# Designing a nanobody against thioredoxin domain-containing protein 17

The target is thioredoxin domain-containing protein 17 from zebrafish (Danio rerio). The site combines strands, loops and helices near its C-terminus with loops from earlier in the chain.

Target sequence: MSKYEEVAVHGYEEFCKAVSDRKGKEIFAYFSGDKDEHGKSWCPDCVKAEPVVRAELPHLPEGTVFIYCQVGDRPYWKDSNNDFKKTLKLTGVPTLLRYGTPQKLVEEECFKADLVRMMFTED

Starting nanobody: QVQLQESGGGLVQAGGSLRLSCTTSGFTGRILTISWFRQAPGEEREFVGAIFVPLGNTDYADSVEGRFTISRDNAKNTFYLQMNSLKTEDTAVYYCARRRRGSLDGDDVGITYVWGQGTQVTVSS

This is the structural model for those sequences.
Amino acid sequence: MSKYEEVAVHGYEEFCKAVSDRKGKEIFAYFSGDKDEHGKSWCPDCVKAEPVVRAELPHLPEGTVFIYCQVGDRPYWKDSNNDFKKTLKLTGVPTLLRYGTPQKLVEEECFKADLVRMMFTED
Amino acid sequence: QVQLQESGGGLVQAGGSLRLSCTTSGFTGRILTISWFRQAPGEEREFVGAIFVPLGNTDYADSVEGRFTISRDNAKNTFYLQMNSLKTEDTAVYYCARRRRGSLDGDDVGITYVWGQGTQVTVSS
């Protein structure tokens, strides 16, 4: 039985609302390229990373929030002025980060299970 | 017990530089994040910057970005805050801090910090 809250959001505005609704909580956020009708992201690294990240979610401490954020389609993501790159300073997808800290894993780092577990279990 | 001790504070003229040190001691499994904060008299502590130790990612407050740099001694136990192009508004007590998650048993599951004692930095005009 999971003791963390999972929230799925699409786009930057929904992401910001999810964060603002959970002030004071520990938030981990996973950013992925949008999935198509078959559930597959346009981002090959995101396809690889998601099962690795999901396998580690049970390690999240009780009361933690996990936000799964689809950032947008590939043209939106490739725009260097998109809201995620401009405001959150994301450099790539997938990104797994601990919101409000410099703790983040980018691209291939996200499919290294030991790094994901470290993010969820270490202070 | 993990302890944090700052050193290297002092008096410096505006435009000058100073390097602060943060030494850690006691039991440590792994230190993931070391943060620097500062506090001017009568004000709340203000975030300065932080380093994610395993991968070296850093983050800085807008007011210090481009002027301050956080680094680590590869021999471990020591973190640095290099402060360049200092301004009088940088005058404060500087603290290093380690992030720690709150208790699982309480309603307050927020983030807390383990603080050092602080070191005074005074920037004169």

All structures and binding effects described here are computed predictions, not experimental measurements. Residues are numbered sequentially along each chain, not by an antibody scheme. Each design is made from, and compared with, the best one so far, called the working design. Substitutions are always in the binder.

## The CDR3 loop

Problem 1. Which better describes the design with G106S and T112N: a stronger predicted binder than the starting nanobody, or a weaker one?

Solution. A weaker one. Neither original residue holds a steady contact with the target, and the new complex cannot be modelled reliably, so contacts do not explain the loss.

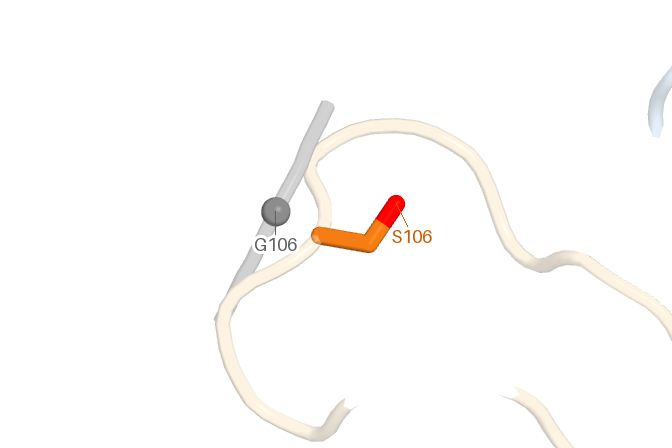
G106S, with no target residue near enough to draw; close-ups show the old side chain in gray, the new one in orange and any target residues in blue. The close-ups each come from a single predicted structure, whose polar contacts are dashed; only those that persist from model to model count as bonds in the text.

Problem 2. I only have budget for designs predicted to improve binding. Does L104H qualify?

Solution. It doesn't; predicted binding goes down. The binder's Leu104 has no lasting target contact, and the histidine design has no dependable placement, leaving the cause unclear.

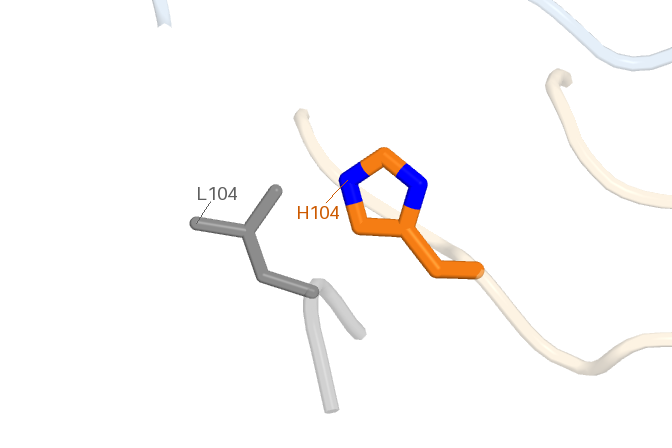
L104H, with the old binder overlaid on the new pose and no target residue in range.

Problem 3. Relative to the working design, would G110L be expected to raise or lower binding?

Solution. Lower it, most likely. The binder's Gly110 only grazes target Gly24. Leucine might restrict a loop shape that glycine allows, but the new pose is too uncertain to tell. The starting nanobody remains the working design.

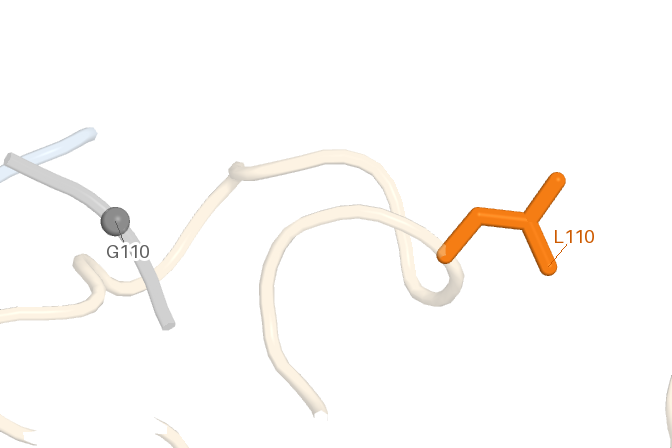
G110L, with the old binder overlaid on the new pose and no target residue close enough to show.

## Position 52 in CDR2

Problem 4. Is the F52H design predicted to be a stronger binder than the working design, or a weaker one?

Solution. A weaker one. The binder's Phe52 rests against target Pro102, Gln103, Met118 and Met119. No trustworthy pose emerges with histidine, whose smaller, more polar ring plausibly suits this largely nonpolar patch less well.

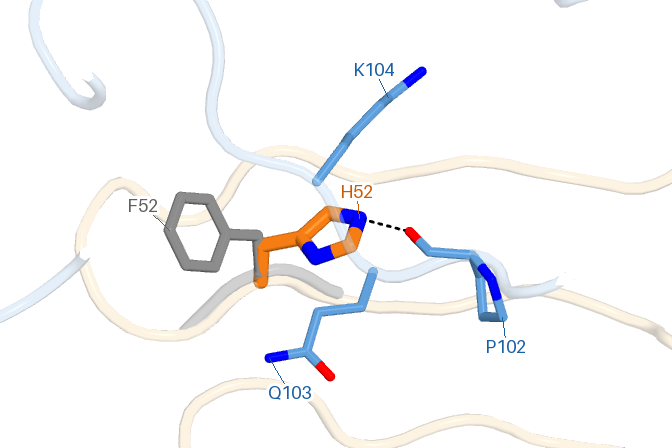
F52H beside target Pro102, Gln103 and Lys104, with the old binder overlaid on the new pose.

Problem 5. My budget covers only predicted gains in binding. Does F52W qualify?

Solution. It qualifies; predicted binding goes up. Trp52 keeps target Pro102, Gln103 and Met119, trades Met118 for Leu105, and hydrogen-bonds to Glu122. The larger ring probably fills the patch better, and it offers an NH donor that phenylalanine lacks.

Elsewhere, binder Thr33 gains a hydrogen bond to target Glu122 and binder Arg98 a salt bridge to target Asp123, while some CDR1 packing is lost. F52W is carried forward.

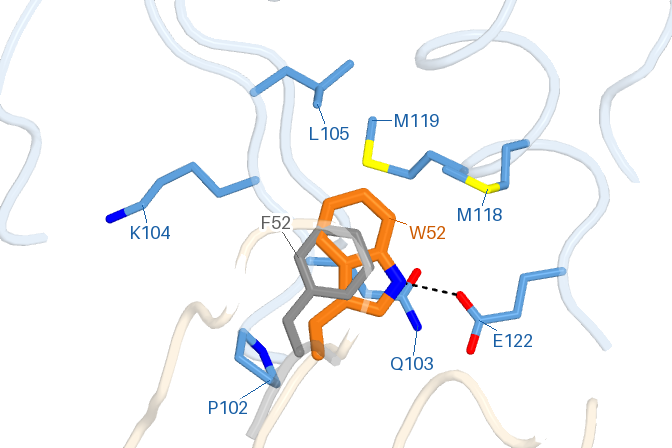
F52W among target Pro102, Gln103, Leu105, Met118, Met119 and Glu122.

## Across the binding loops

Problem 6. Would L104T be expected to raise or lower binding relative to the working design?

Solution. Neither; it would likely leave binding about the same. Like leucine, threonine makes no steady target contact here, although nearby CDR3 arginines rearrange their contacts. Leucine thus seems dispensable, despite the histidine result. The substitution is not kept.

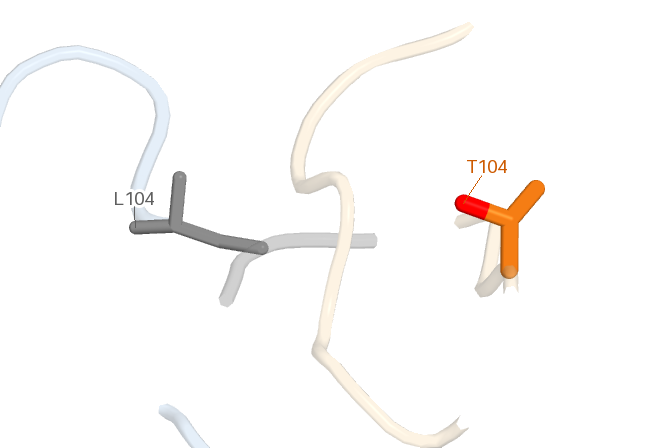
L104T, with the old binder overlaid on the new pose and no target residue near enough to draw.

Problem 7. Do R30K and I51R together make a stronger predicted binder, or a weaker one?

Solution. Neither; it is predicted to bind about equivalently. Binder position 30 loses its faint touch on target Met118, and position 51 only brushes target Pro102 with either side chain. Both seem peripheral, and neither substitution is retained.

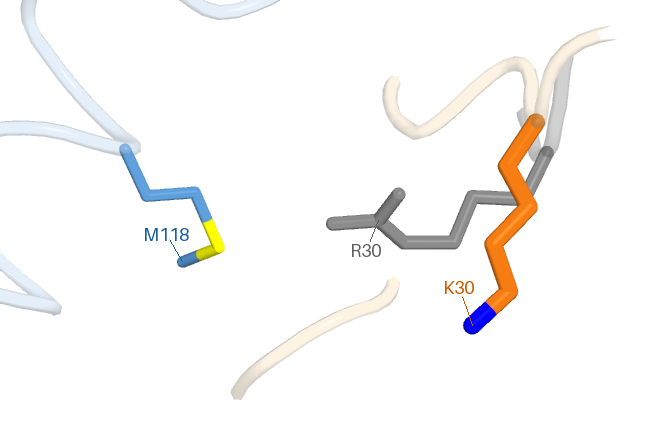
R30K near target Met118.

Problem 8. I can only afford designs expected to bind better. Does N57Y with R99Y qualify?

Solution. It doesn't; predicted binding is essentially flat. The binder's Asn57 hydrogen-bonds to the backbone of target Pro102 and Lys104, whereas Tyr57 lies against Lys104 and hydrogen-bonds to Glu109. Replacing binder Arg99 sacrifices a salt bridge to target Glu26, but turns a like-charge encounter with target Arg98 into packing and a hydrogen bond.

The pose also shifts, and binder Thr33 and Trp52 lose their hydrogen bonds to target Glu122. Gains and losses may cancel. The working design stays as it is.

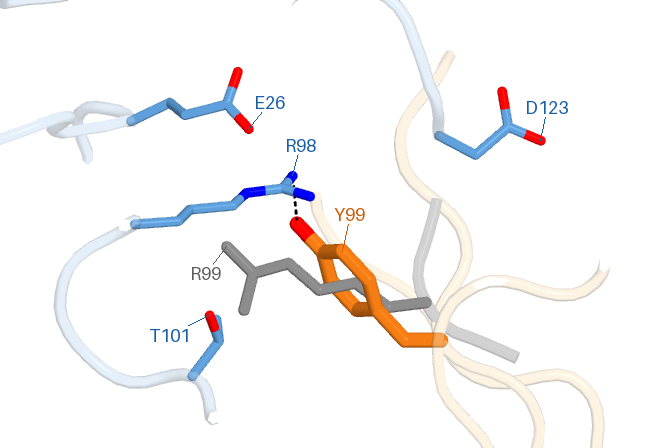
R99Y with target Glu26, Arg98, Thr101 and Asp123.

## CDR2 and its surroundings

Problem 9. Relative to the working design, would D59M be expected to raise or lower binding?

Solution. Raise it, most likely. The binder's Asp59 meets only target Pro102, while Met59 extends along Gly100, Thr101 and Pro102. A flexible, nonpolar side chain probably covers this loop better than a short carboxylate that is costly to remove from water. Binder Arg101 also gains a salt bridge to target Glu26, as binder Arg98 loses its bridge to target Asp123. D59M joins the working design.

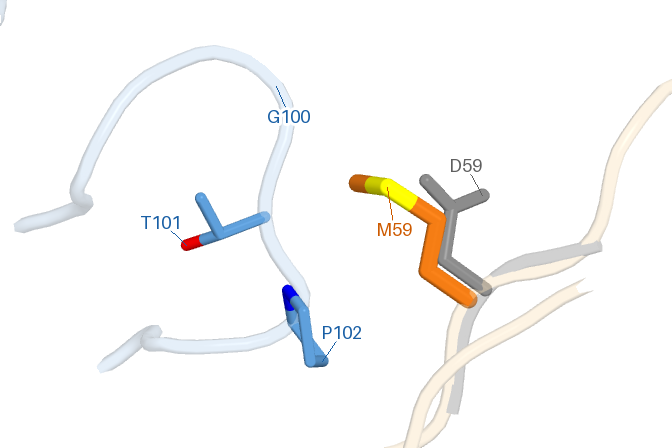
D59M beside target Gly100, Thr101 and Pro102.

Problem 10. Which better describes the design with L32R, M59D and G110L: a stronger predicted binder, or a weaker one?

Solution. A much weaker one. Binder Arg32 keeps leucine's packing on target Met118 and Glu122, adding a salt bridge to Glu122 and hydrogen bonds to the backbone of Met118 and Thr121. However, binder Asp59 gives up target Gly100 and Thr101, binder Thr33 and Trp52 lose hydrogen bonds, and position 110 remains out of steady contact. The blame cannot be divided, but new polar contacts evidently do not guarantee a better design.

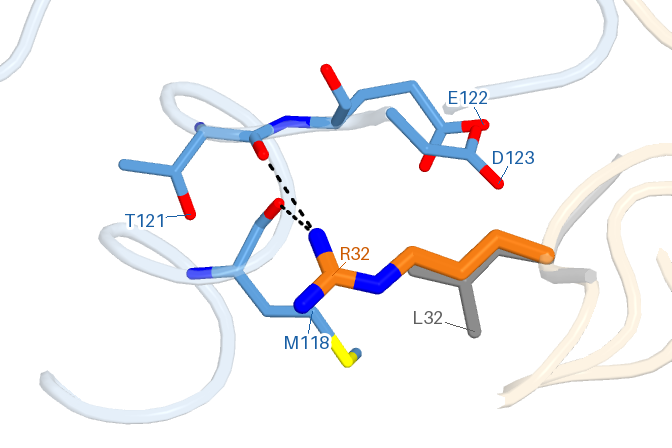
L32R with target Met118, Thr121, Glu122 and Asp123.

Problem 11. I only have budget for predicted improvements. Does N57Y with D105N qualify?

Solution. It qualifies; predicted binding goes up. Binder Tyr57 exchanges asparagine's hydrogen bonds to the target backbone for broader packing across Pro102, Lys104 and Glu109, plus a hydrogen bond to Glu109. Binder position 105 has no steady contact before or after. The contacts point toward tyrosine, but removing a negative charge from CDR3 may also matter. Both substitutions are carried forward.

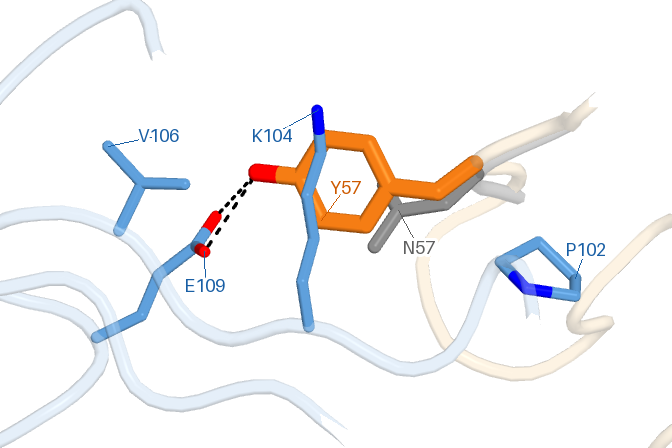
N57Y with target Pro102, Lys104, Val106 and Glu109.

Problem 12. Would W52F with Y57S be expected to raise or lower binding?

Solution. Lower it, most likely, and by a lot. Binder Phe52 picks up target Lys104 but loses Leu105 and the hydrogen bond to Glu122. Binder Ser57 bonds to the backbone of target Pro102, without tyrosine's packing or its reach to Glu109. Shrinking both side chains probably leaves this surface poorly covered.

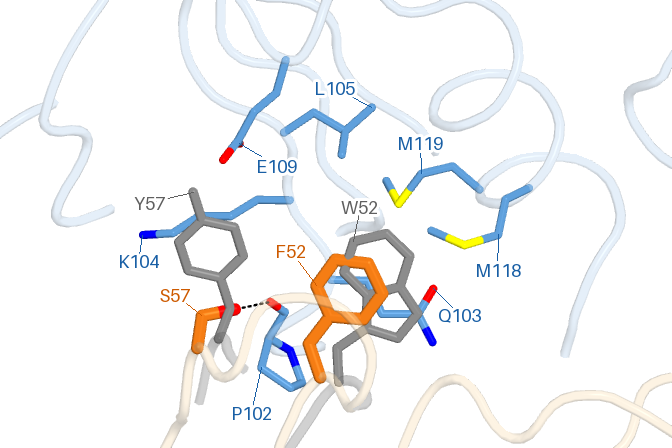
W52F and Y57S with target Pro102, Gln103, Lys104, Leu105, Glu109, Met118 and Met119.

Problem 13. Does I111P give a stronger predicted binder than the working design, or a weaker one?

Solution. Neither; modelled binding is about equivalent. Isoleucine and proline both just skim target Glu26, and CDR3 appears to tolerate proline's rigid backbone here. The working design keeps isoleucine.

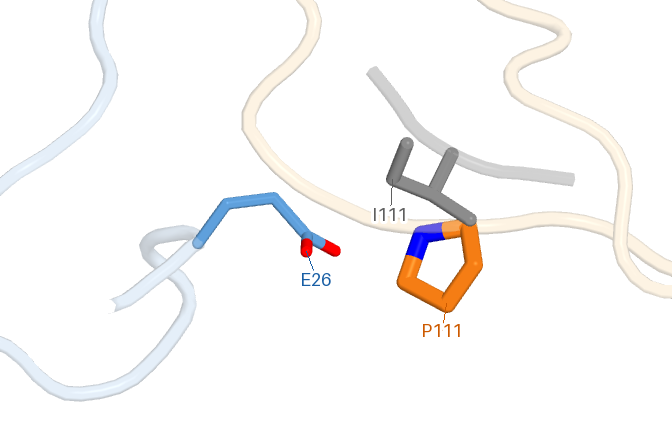
I111P near target Glu26.

Problem 14. With a budget limited to predicted gains, does A50L with Y57Q qualify?

Solution. It doesn't; predicted binding drops sharply. In the working design, Ala50 and Tyr57 both sit against target Pro102. Leucine may crowd that proline, and glutamine lacks tyrosine's flat ring, but the new complex is too uncertain to confirm either idea.

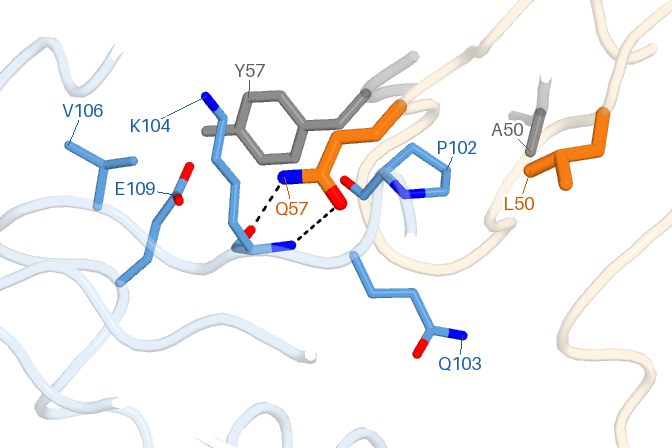
Y57Q and A50L with target Pro102, Gln103, Lys104, Val106 and Glu109.

Problem 15. Relative to the working design, would M59D alone be expected to raise or lower binding?

Solution. Lower it greatly, most likely. Binder Asp59 retains target Pro102 but loses Gly100 and Thr101. New packing of binder Leu104 on target Lys25 and Glu26 does not compensate. This reversal isolates position 59 and supports the inference that methionine's coverage of the loop matters.

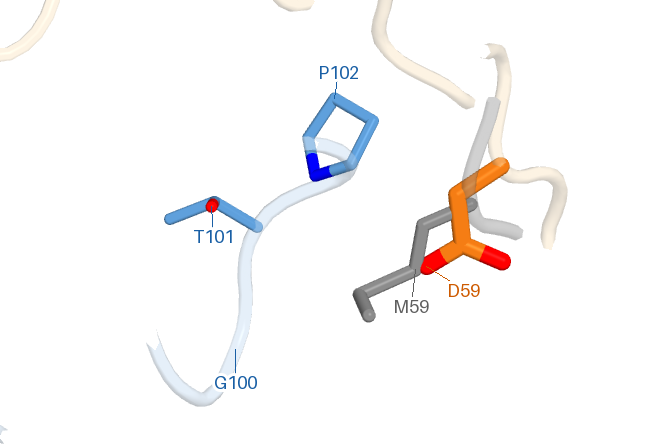
M59D beside target Gly100, Thr101 and Pro102.

Problem 16. Which better describes the Y57H design: a stronger predicted binder, or a weaker one?

Solution. A weaker one. Binder His57 still leans on target Lys104 and hydrogen-bonds to its backbone, but loses Pro102 and Glu109. A ring alone seems insufficient: tyrosine's length and hydroxyl probably let it span this surface. Tyr57 stays.

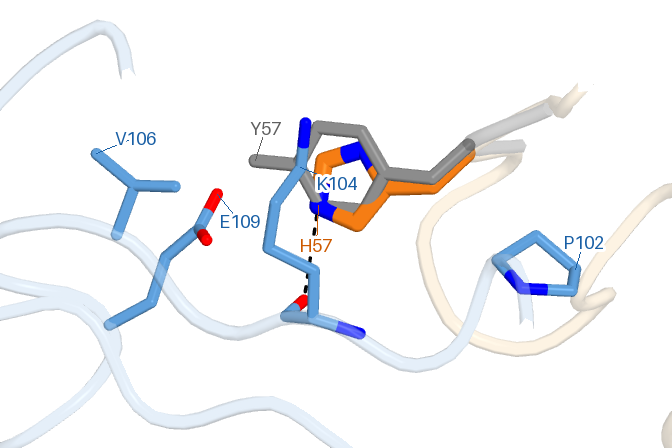
Y57H with target Pro102, Lys104, Val106 and Glu109.

## The CDR3 and CDR2 sides of the interface

Problem 17. I can only fund designs predicted to bind better. Does the combination of S103A, G106V and V109I qualify?

Solution. It qualifies; predicted binding goes up. Where glycine has no steady contact, binder Val106 nestles against target Gly24, Lys25 and Glu26 and forms a backbone-to-backbone hydrogen bond with Gly24. Binder positions 103 and 109 remain without lasting contacts.

Binder Arg101 also engages target Thr121, while binder Thr33 and Trp52 lose their hydrogen bonds to target Glu122. Valine plausibly anchors CDR3, though no design tests it alone. All three substitutions are carried forward.

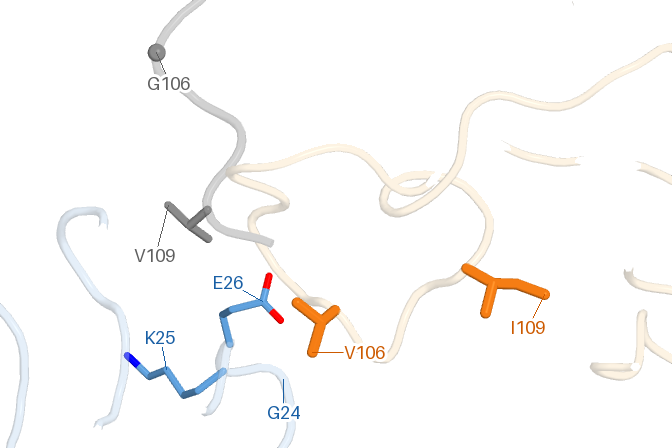
G106V and V109I with target Gly24, Lys25 and Glu26, the old binder overlaid on the new pose.

Problem 18. Would Y57N, M59D and V106L together be expected to raise or lower binding?

Solution. Lower it substantially, most likely. Binder Leu106 preserves valine's contacts, but Asn57 loses the packing on target Lys104 and all contact with Glu109, and binder Asp59 uncovers target Gly100 and Thr101. Binder Thr33 also loses its hydrogen bond to target Gln103. The CDR2 reversals are the likelier cause.

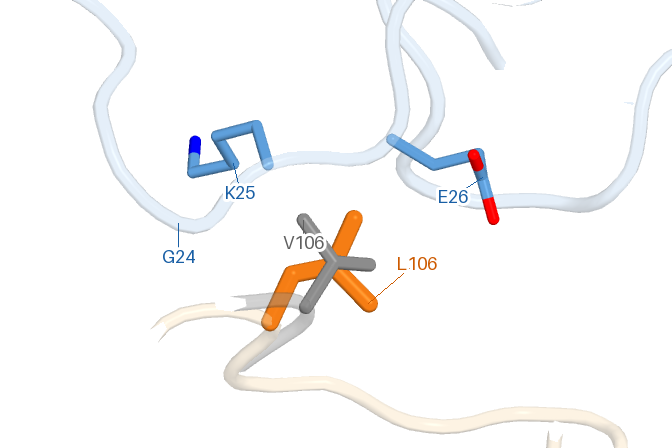
V106L beside target Gly24, Lys25 and Glu26.

Problem 19. Do Y57N and V106T make a stronger predicted binder than the working design, or a weaker one?

Solution. A far weaker one. Binder Asn57 recovers its bonds to the target backbone at the cost of tyrosine's wider contacts. Binder Thr106, similar to valine in shape but polar, only grazes target Gly24, Lys25 and Glu26. Both sides of the interface lose packing, and either or both may be responsible.

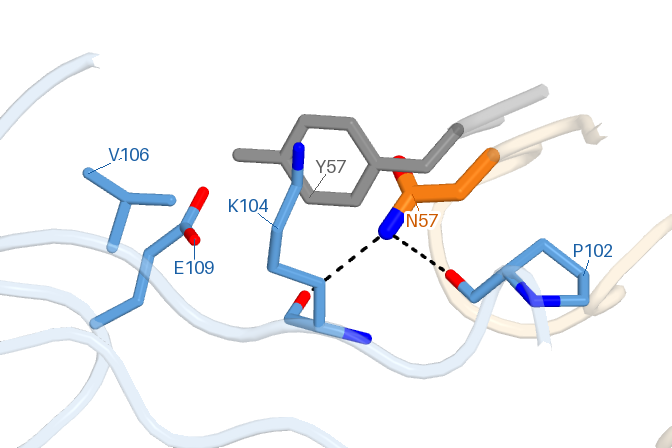
Y57N with target Pro102, Lys104, Val106 and Glu109.

## The whole interface

The best design is that of Problem 17, carrying F52W, N57Y, D59M, S103A, D105N, G106V and V109I. It is predicted to bind far better than the starting nanobody, and its interface is modelled with confidence.

Final sequence: QVQLQESGGGLVQAGGSLRLSCTTSGFTGRILTISWFRQAPGEEREFVGAIWVPLGYTMYADSVEGRFTISRDNAKNTFYLQMNSLKTEDTAVYYCARRRRGALNVDDIGITYVWGQGTQVTVSS

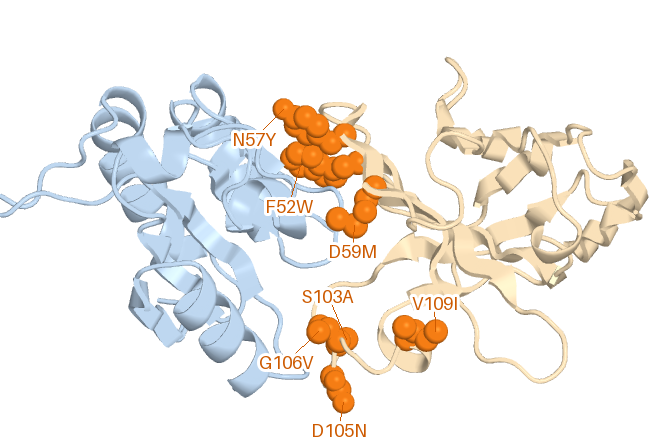
The final complex, with the target in pale blue, the binder in pale orange and side chains that differ from the start as orange spheres.

The predictions favor a CDR2 that surrounds target Pro102 with large, uncharged side chains. At binder position 52 they favor tryptophan, reaching target Leu105, Met118 and Met119; its hydrogen bond to Glu122 appears dispensable. At 57 they favor tyrosine, spanning target Pro102, Lys104 and Glu109, and at 59 methionine, lying along target Gly100 to Pro102.

In CDR3, a nonpolar residue such as valine at 106 appears to suit the target's Gly24 to Glu26 loop, although that evidence comes only from combined substitutions. Polar contacts complete the modelled interface: binder Thr33 with target Gln103, binder Arg99 with target Glu26, and binder Arg98 and Arg101 with target Asp123.

The predictions disfavor aspartate at binder position 59, histidine at 52, 57 or 104, and leucine at 110. Designs that shorten Tyr57 consistently fare worse. Overall, they favor preserving broad packing around target Pro102 over exchanging it for extra polar contacts.